Computed Variants of a Nanobody Against a Bacterial Thioredoxin

The target is thioredoxin from Delongbacteria bacterium.

Target sequence, numbered from its first residue: MGALHVSDKDFNKEVIKSDIPVLVDCWAEWCGPCRMVGPVIDKLADEYKGKFKITKLDVDHNRETATKYQIQSIPTMMIFVKGEVVDGFIGAHPEASIRAKLDKYIK

Starting nanobody, numbered sequentially along the chain: QVQLQESGGGLVQAGGSLRLSCAASGRTFSIAAMGWFRQAPGKEREFVAAIRWSGGSTKYVDSVKGRFTISRDNSKNTVYLEMNSLKPEDTAVYYCGAQTYSLGVLHVEAFYAYWGQGTQVTVSS

This is the structural model for those sequences.
Amino acid sequence: MGALHVSDKDFNKEVIKSDIPVLVDCWAEWCGPCRMVGPVIDKLADEYKGKFKITKLDVDHNRETATKYQIQSIPTMMIFVKGEVVDGFIGAHPEASIRAKLDKYIK
Amino acid sequence: QVQLQESGGGLVQAGGSLRLSCAASGRTFSIAAMGWFRQAPGKEREFVAAIRWSGGSTKYVDSVKGRFTISRDNSKNTVYLEMNSLKPEDTAVYYCGAQTYSLGVLHVEAFYAYWGQGTQVTVSS
Repeated sequence: MGALHVSDKDFNKEVIKSDIPVLVDCWAEWCGPCRMVGPVIDKLADEYKGKFKITKLDVDHNRETATKYQIQSIPTMMIFVKGEVVDGFIGAHPEASIRAKLDKYIK
Repeated sequence: QVQLQESGGGLVQAGGSLRLSCAASGRTFSIAAMGWFRQAPGKEREFVAAIRWSGGSTKYVDSVKGRFTISRDNSKNTVYLEMNSLKPEDTAVYYCGAQTYSLGVLHVEAFYAYWGQGTQVTVSS
């Protein structure tokens, strides 16, 4: 139920080595816009189960991953296909825009 | 607001070289990275090369590694793409783009907020 919370420990397994596309929603507790988009992300995680893995990364508590991808603005969403970032969003976006971009990577 | 102006495109024979420039103006203090994308007729725009403003780290698409070099002159708010050993498949309109507020992912078009009008590069056989 809802998005999978990933961490520095499991990022490689859950995101990089995923057999399906992965969305990573980079957020932090202090980020108001992040908290507004979070429920949309949780809804999409349930809807896209099996077709698109929807995850969240707390950048305050997962500094190794945040540093690797140089996340300096949140919310930021990254779309991974076969372990590589291929698309994404800067800032909060409406559900329809997020859906349109996810659907681009589902056959 | 940031404005970007490309220059240096043109017609060149295969094996030749060109140097593209992209000058930024306006609110240039907000630039975190600049890069080059290209679009050939009938194809989607693709990443070529990019450079971070702080630290100067670079990224290249595999097909241009060893042939193209991106560099920057922060004092002039300008990025350069030196293109050597050019091939007909490099023919495209080359666009300069800028990221504001670093996102660390240099090759993804969606993270570029500002774009130039493009400059044509044509490589004849």

The structures and binding effects reported here are plausible, but all are computed predictions and none has been measured.

1. The first variant combines two replacements in CDR3, L to V at position 103 and F to Y at position 111. In the starting design, which serves as the first incumbent, the binder's L103 packs against the target's I90, while F111 lies against G88, F89 and I90 on the same target strand. The predicted annotation for the pair is affinity-neutral, and the incumbent stands. V103 keeps the contact with I90. Y111 still packs on G88 and I90, no longer on F89, and its side chain gains a hydrogen bond to the backbone of M77. A likely reason for the small effect is that both replacements are conservative, one aliphatic for another and one aromatic for another.

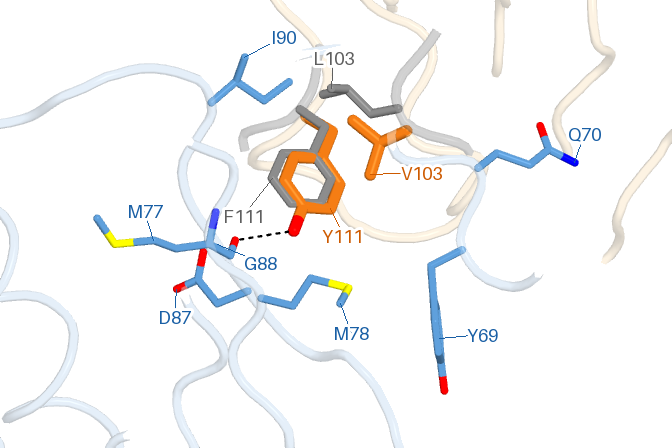
Close-up of F111Y and L103V, with the old side chains in gray, the new ones in orange and the target's residues, among them M77, G88 and I90, in blue. Here and below, any dashes link polar atoms that lie close in one sampled model; the description keeps to bonds found in a majority of the models.

2. The second variant carries S to Y at position 102 and V to T at position 108, both in CDR3. S102 only grazes the target's Q70 and Q72, whereas V108 packs against V85, V86 and D87. Carrying this pair, the complex is predicted to be far less stable than the incumbent, which is retained. Neither new side chain can be placed with confidence, so there are no new contacts to interpret. Threonine is close to valine in size but more polar, which may suit the contact at V85 and V86 poorly; the share of the loss due to Y102 remains open.

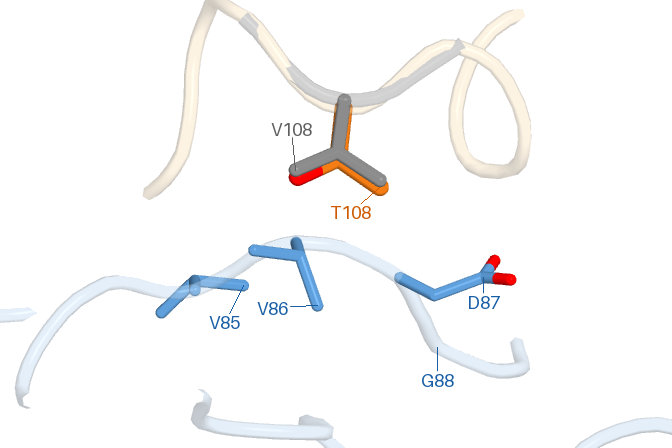
Close-up of V108T, the variant laid onto the earlier design's pose, with target residues V85, V86, D87 and G88.

3. The third variant replaces Q with R at position 99 and G with R at position 104. Q99 has no steady contact with the target, and G104, further along CDR3, makes only slight contact with Y69 and Q70. Swapping in both arginines is predicted to leave a stronger binder, and the pair is carried forward as the new incumbent. R99 still has no steady contact. R104 packs on the target's Y69 and Q70, its side chain hydrogen-bonds to the backbone of K68, and its own backbone pairs with that of Y69. The long, polar arginine side chain probably supplies contacts that glycine cannot, although the two replacements are not tested apart.

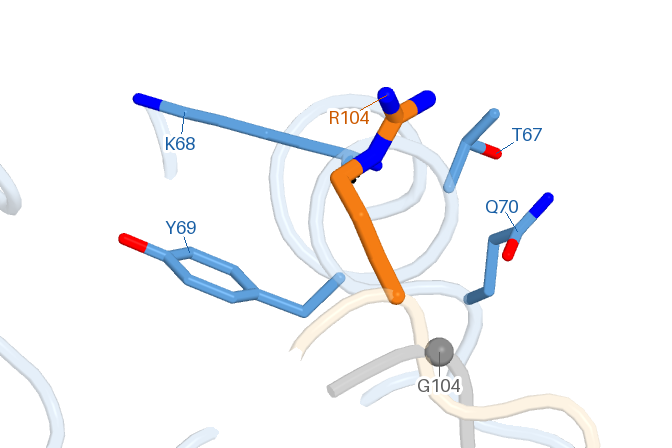
Close-up of G104R with target residues T67, K68, Y69 and Q70.

4. The fourth variant replaces L with F at position 103 and V with M at position 108. In the present incumbent L103 packs on the target's Y69 and I71, and V108 still covers V85, V86 and D87. The predicted annotation is strongly affinity-reducing, and the incumbent is unchanged. Neither F103 nor M108 settles into a trustworthy position. Both residues remain hydrophobic but are bulkier than those they replace, so a poor fit in size is a reasonable inference for the pair as a whole.

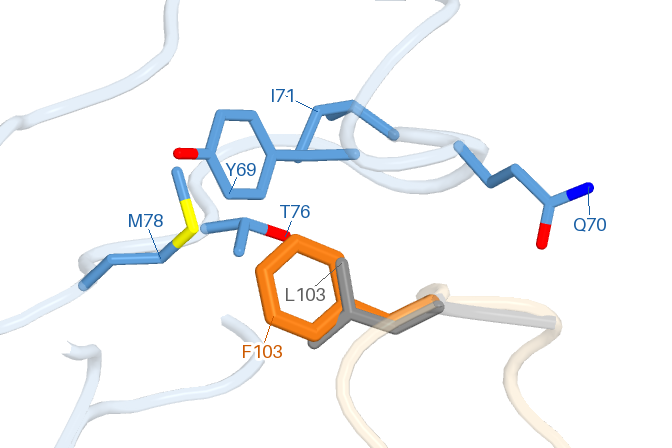
Close-up of L103F, the variant laid onto the earlier design's pose, with target residues including Y69, I71 and T76.

5. The fifth variant replaces S with N at position 102 and L with Y at position 103. S102 again brushes Q70 and Q72 of the target, and L103 packs on Y69 and I71. Carrying these neighboring replacements, the complex appears much less stable than the incumbent in the prediction, and the incumbent is kept. The model gives no reliable placement for N102 or Y103. Tyrosine is larger and more polar than leucine, which may disturb the packing at Y69 and I71, but the effect of N102 cannot be separated from it.

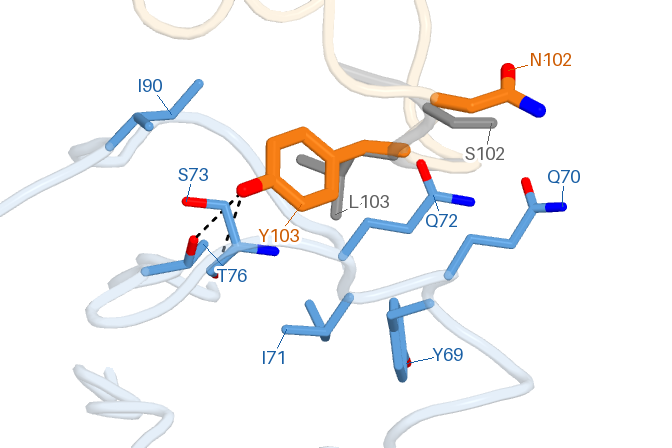
Close-up of L103Y and S102N with target residues including Y69, Q70, I71 and Q72.

6. The sixth variant joins R to F at position 52, in CDR2, with Y to G at position 101, in CDR3. R52 hydrogen-bonds to the target's Q70, and Y101 packs on S73 and I90. Swapping in F52 and G101 is expected to leave the nanobody a weaker binder, and the incumbent stays in place. Neither new residue has a dependable modelled position. Phenylalanine cannot reproduce arginine's side-chain hydrogen bond and glycine has no side chain to pack, so a loss of contact at either site could contribute.

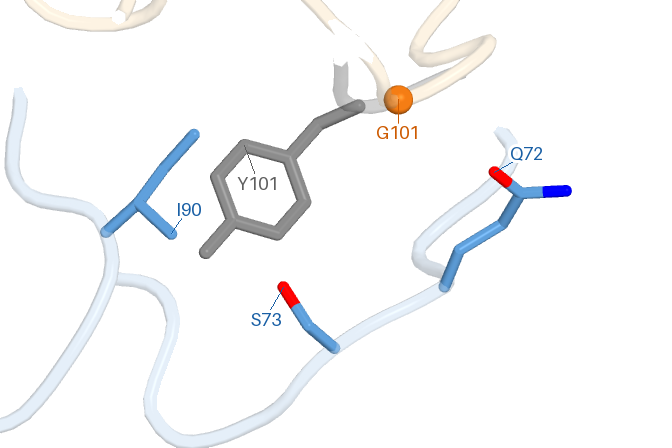
Close-up of Y101G with target residues Q72, S73 and I90.

7. The seventh variant is a single replacement, S to G at position 102, where serine makes only slight contact with the target's Q70 and Q72. The predicted annotation is affinity-neutral, and the incumbent is unchanged. G102 grazes the same two glutamines. In this incumbent, the serine side chain apparently contributes little that glycine lacks.

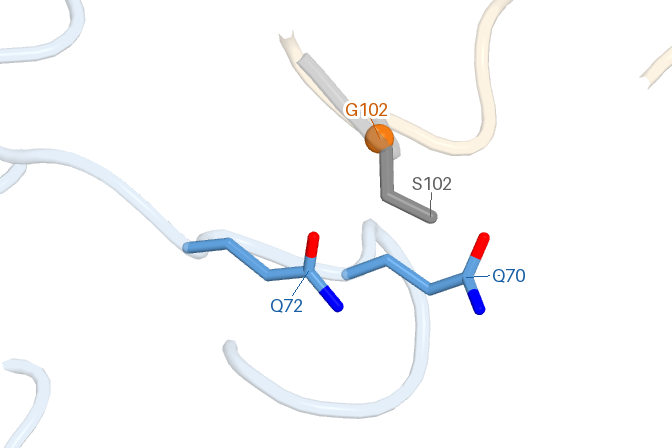
Close-up of S102G with target residues Q70 and Q72.

8. The eighth variant replaces L with S at position 103 and F with H at position 111. L103 packs on the target's Y69 and I71, and F111 on G88, F89 and I90. Carrying S103 and H111, the complex is predicted to be far less stable than the incumbent, which is kept. No confident arrangement emerges for either residue. Both replacements are more polar than the originals, and a loss of hydrophobic contact is the likely common cause, without showing which position matters more.

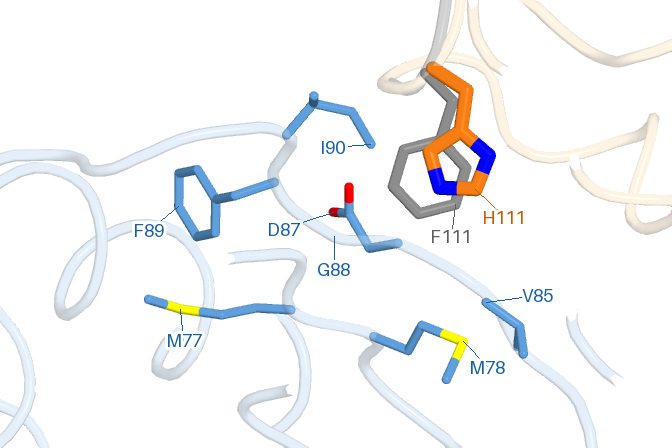
Close-up of F111H, the variant laid onto the earlier design's pose, with target residues including V85, G88, F89 and I90.

9. The ninth variant replaces Y with N at position 101 and L with W at position 103. Y101 packs on the target's S73 and I90, and L103 on Y69 and I71. Swapping in this pair is modelled to leave a much weaker binder, so the incumbent remains. The positions of N101 and W103 are both uncertain. Tryptophan is much larger than leucine and may be hard to accommodate beside Y69 and I71, though N101 also gives up an aromatic side chain and may share in the loss.

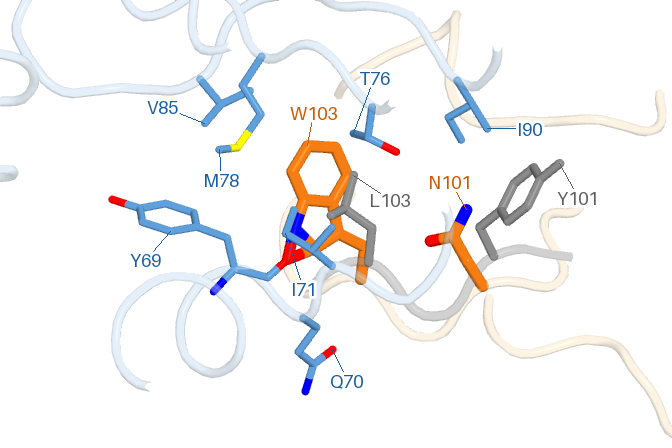
Close-up of L103W and Y101N with target residues including Y69, I71 and I90.

10. The tenth variant makes one replacement, Y to H at position 101, where the tyrosine packs on the target's S73 and I90. The predicted annotation is strongly affinity-enhancing, and H101 is carried forward in a new incumbent. Because the replacement is made alone, the predicted gain belongs to it. H101 keeps the packing on I90 but not that on S73. Histidine is smaller than tyrosine and still aromatic, yet the direct contacts, fewer than before, do not explain so large an improvement.

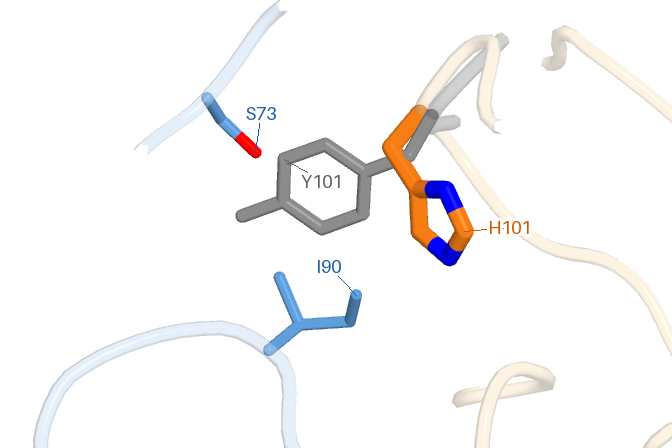
Close-up of Y101H with target residues S73 and I90.

11. The eleventh variant replaces F with D at position 29, in CDR1, and R with L at position 52, in CDR2. F29 has no steady contact with the target, and R52 now only skims Q70. Carrying both replacements, the complex appears more stable than the incumbent in the prediction, and the pair is carried forward. D29 remains without a steady contact and L52 touches Q70 as lightly as the arginine did. The change appears nearby, where the unaltered S54 gains a hydrogen bond to Q70. That bond may contribute to the improvement, but neither replacement can be credited separately.

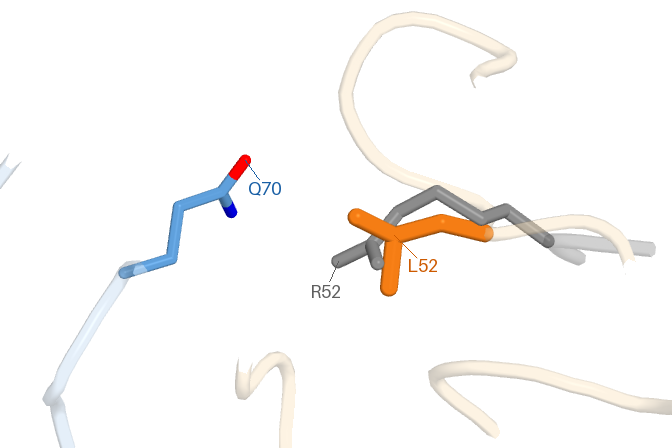
Close-up of R52L with target residue Q70.

12. The twelfth variant replaces S with D at position 102 and returns position 104 from R to G. In this incumbent S102 hydrogen-bonds to the target's Q72. R104 packs on Y69 and Q70, hydrogen-bonds to Q70 and to the backbone of T67 and K68, and pairs backbone to backbone with Y69. Swapping in D102 and G104 is predicted to leave a far weaker binder, and the incumbent stands. Neither new residue is confidently placed. Removal of the arginine side chain, and with it several polar contacts, is a plausible cause, but D102 may also be at fault.

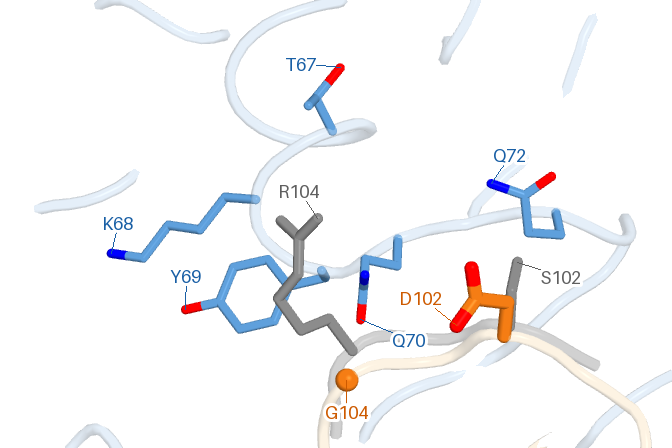
Close-up of R104G and S102D with target residues T67, K68, Y69, Q70 and Q72.

13. The thirteenth variant replaces F with W at position 111, where the phenylalanine packs on the target's G88, F89 and I90. The predicted annotation is strongly affinity-reducing, and the incumbent is retained. W111 has no well-defined modelled position. As the only replacement, it bears the predicted loss itself; the greater bulk of tryptophan is the likely difficulty, since the side chain remains aromatic.

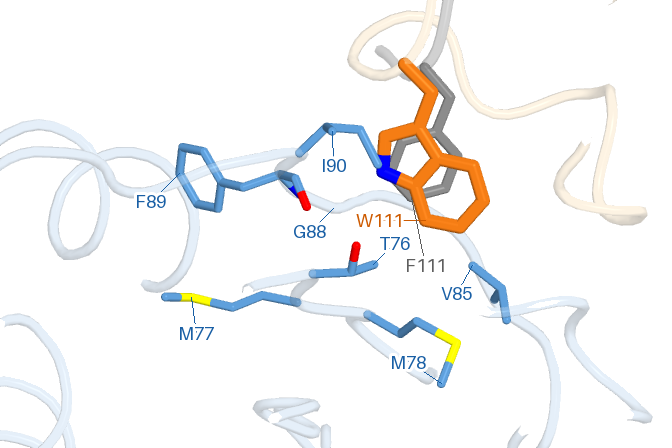
Close-up of F111W with target residues including G88, F89 and I90.

14. The fourteenth variant tests S to Y at position 102 alone. The serine hydrogen-bonds to the target's Q72. Carrying Y102, the complex is predicted to be far less stable than the incumbent, which is kept. Y102 packs on Q70 and Q72, but the serine's hydrogen bond to Q72 is absent, as is the one between the binder's S54 and Q70. The added bulk of tyrosine probably disturbs this polar patch more than its packing repays.

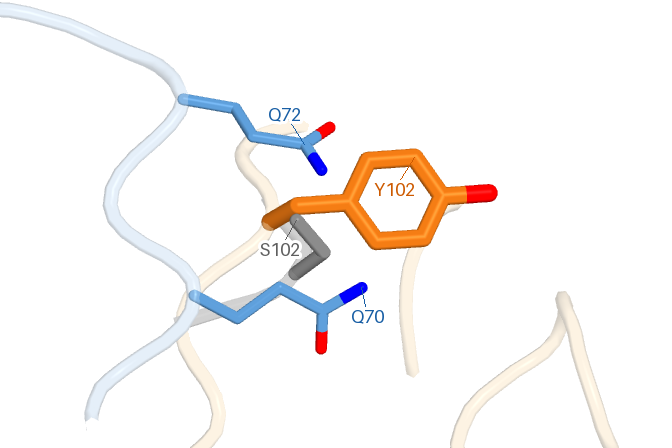
Close-up of S102Y with target residues Q70 and Q72.

15. The fifteenth variant combines V to M at position 105 with F to W at position 111. V105 packs on the target's Y69 and V85, and F111 on G88, F89 and I90. Swapping in both is expected to leave a much weaker binder, and the incumbent is unchanged. Neither M105 nor W111 is placed with confidence. The bulk of W111 may account for the result, as it is already harmful alone in the prediction; the effect of M105 therefore stays unresolved.

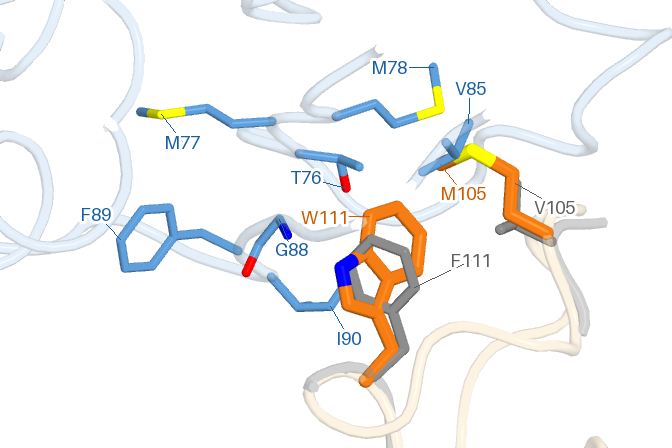
Close-up of F111W and V105M, the variant laid onto the earlier design's pose, with target residues including V85, G88, F89 and I90.

16. The sixteenth variant returns position 52 from L to R and replaces S with D at position 102. L52 only skims the target's Q70, while S102 hydrogen-bonds to Q72. The predicted annotation is strongly affinity-reducing, and the incumbent stands. R52 hydrogen-bonds to Q70, and H101 gains packing and a hydrogen bond at S73. Against this, D102 barely reaches Q70 and Q72, S54 loses its bond to Q70, L103 its packing on Y69, and R104 its bond to the backbone of T67. The contacts lost probably outweigh those gained, though the two replacements are not separated.

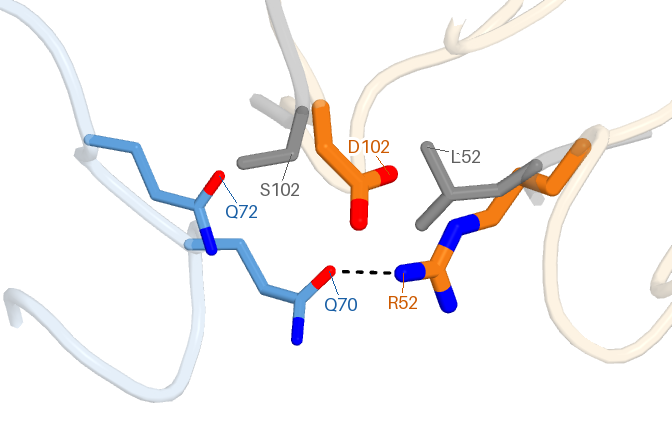
Close-up of S102D and L52R with target residues Q70 and Q72.

The best design overall is therefore the variant from the eleventh trial. It differs from the starting nanobody by F29D, R52L, Q99R, Y101H and G104R, and is predicted to bind far better.

Final nanobody sequence: QVQLQESGGGLVQAGGSLRLSCAASGRTDSIAAMGWFRQAPGKEREFVAAILWSGGSTKYVDSVKGRFTISRDNSKNTVYLEMNSLKPEDTAVYYCGARTHSLRVLHVEAFYAYWGQGTQVTVSS

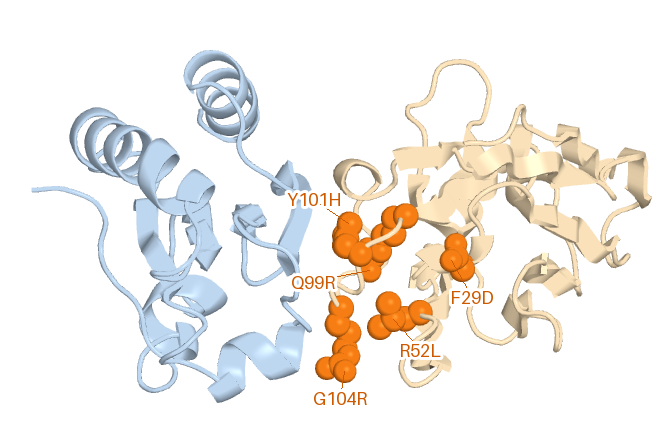
The whole final complex, with the target in pale blue, the binder in pale orange and the side chains that differ from the start as orange spheres.

The predictions favor a binder that meets this target mainly through CDR3, with hydrophobic side chains of restrained size and polar groups at the edge. At position 111, phenylalanine suits the strand residues G88, F89 and I90: tryptophan is harmful alone, tyrosine is tolerated alongside L103V, and histidine fails only in a pair. At position 103, leucine serves best beside Y69, I71 and T76. Valine is tolerated in company, while the larger aromatics and serine all appear in failed pairs, so the case against each is suggestive. Valine at 108, against V85, V86 and D87, is likewise favored over threonine and methionine, again from pairs. V105 and H107 also contact V85, but H107 is never varied and V105 only beside a harmful replacement.

Around T67 to Q72 the target seems to want polar contacts. Arginine at 104 provides many of them, although it is gained and removed only in pairs. Position 102 favors a small residue: serine bonds to Q72, glycine is neutral in an earlier incumbent, and tyrosine is harmful alone; asparagine and aspartate are doubtful, being tested only in pairs. Histidine at 101 has the clearest single benefit, for reasons its contacts do not reveal. In CDR2, S54 can bond to Q70, and leucine at 52 is acceptable together with D29. What the predictions advise against is added bulk at 102 or 111 and, less certainly, polar replacements at 103 and 108.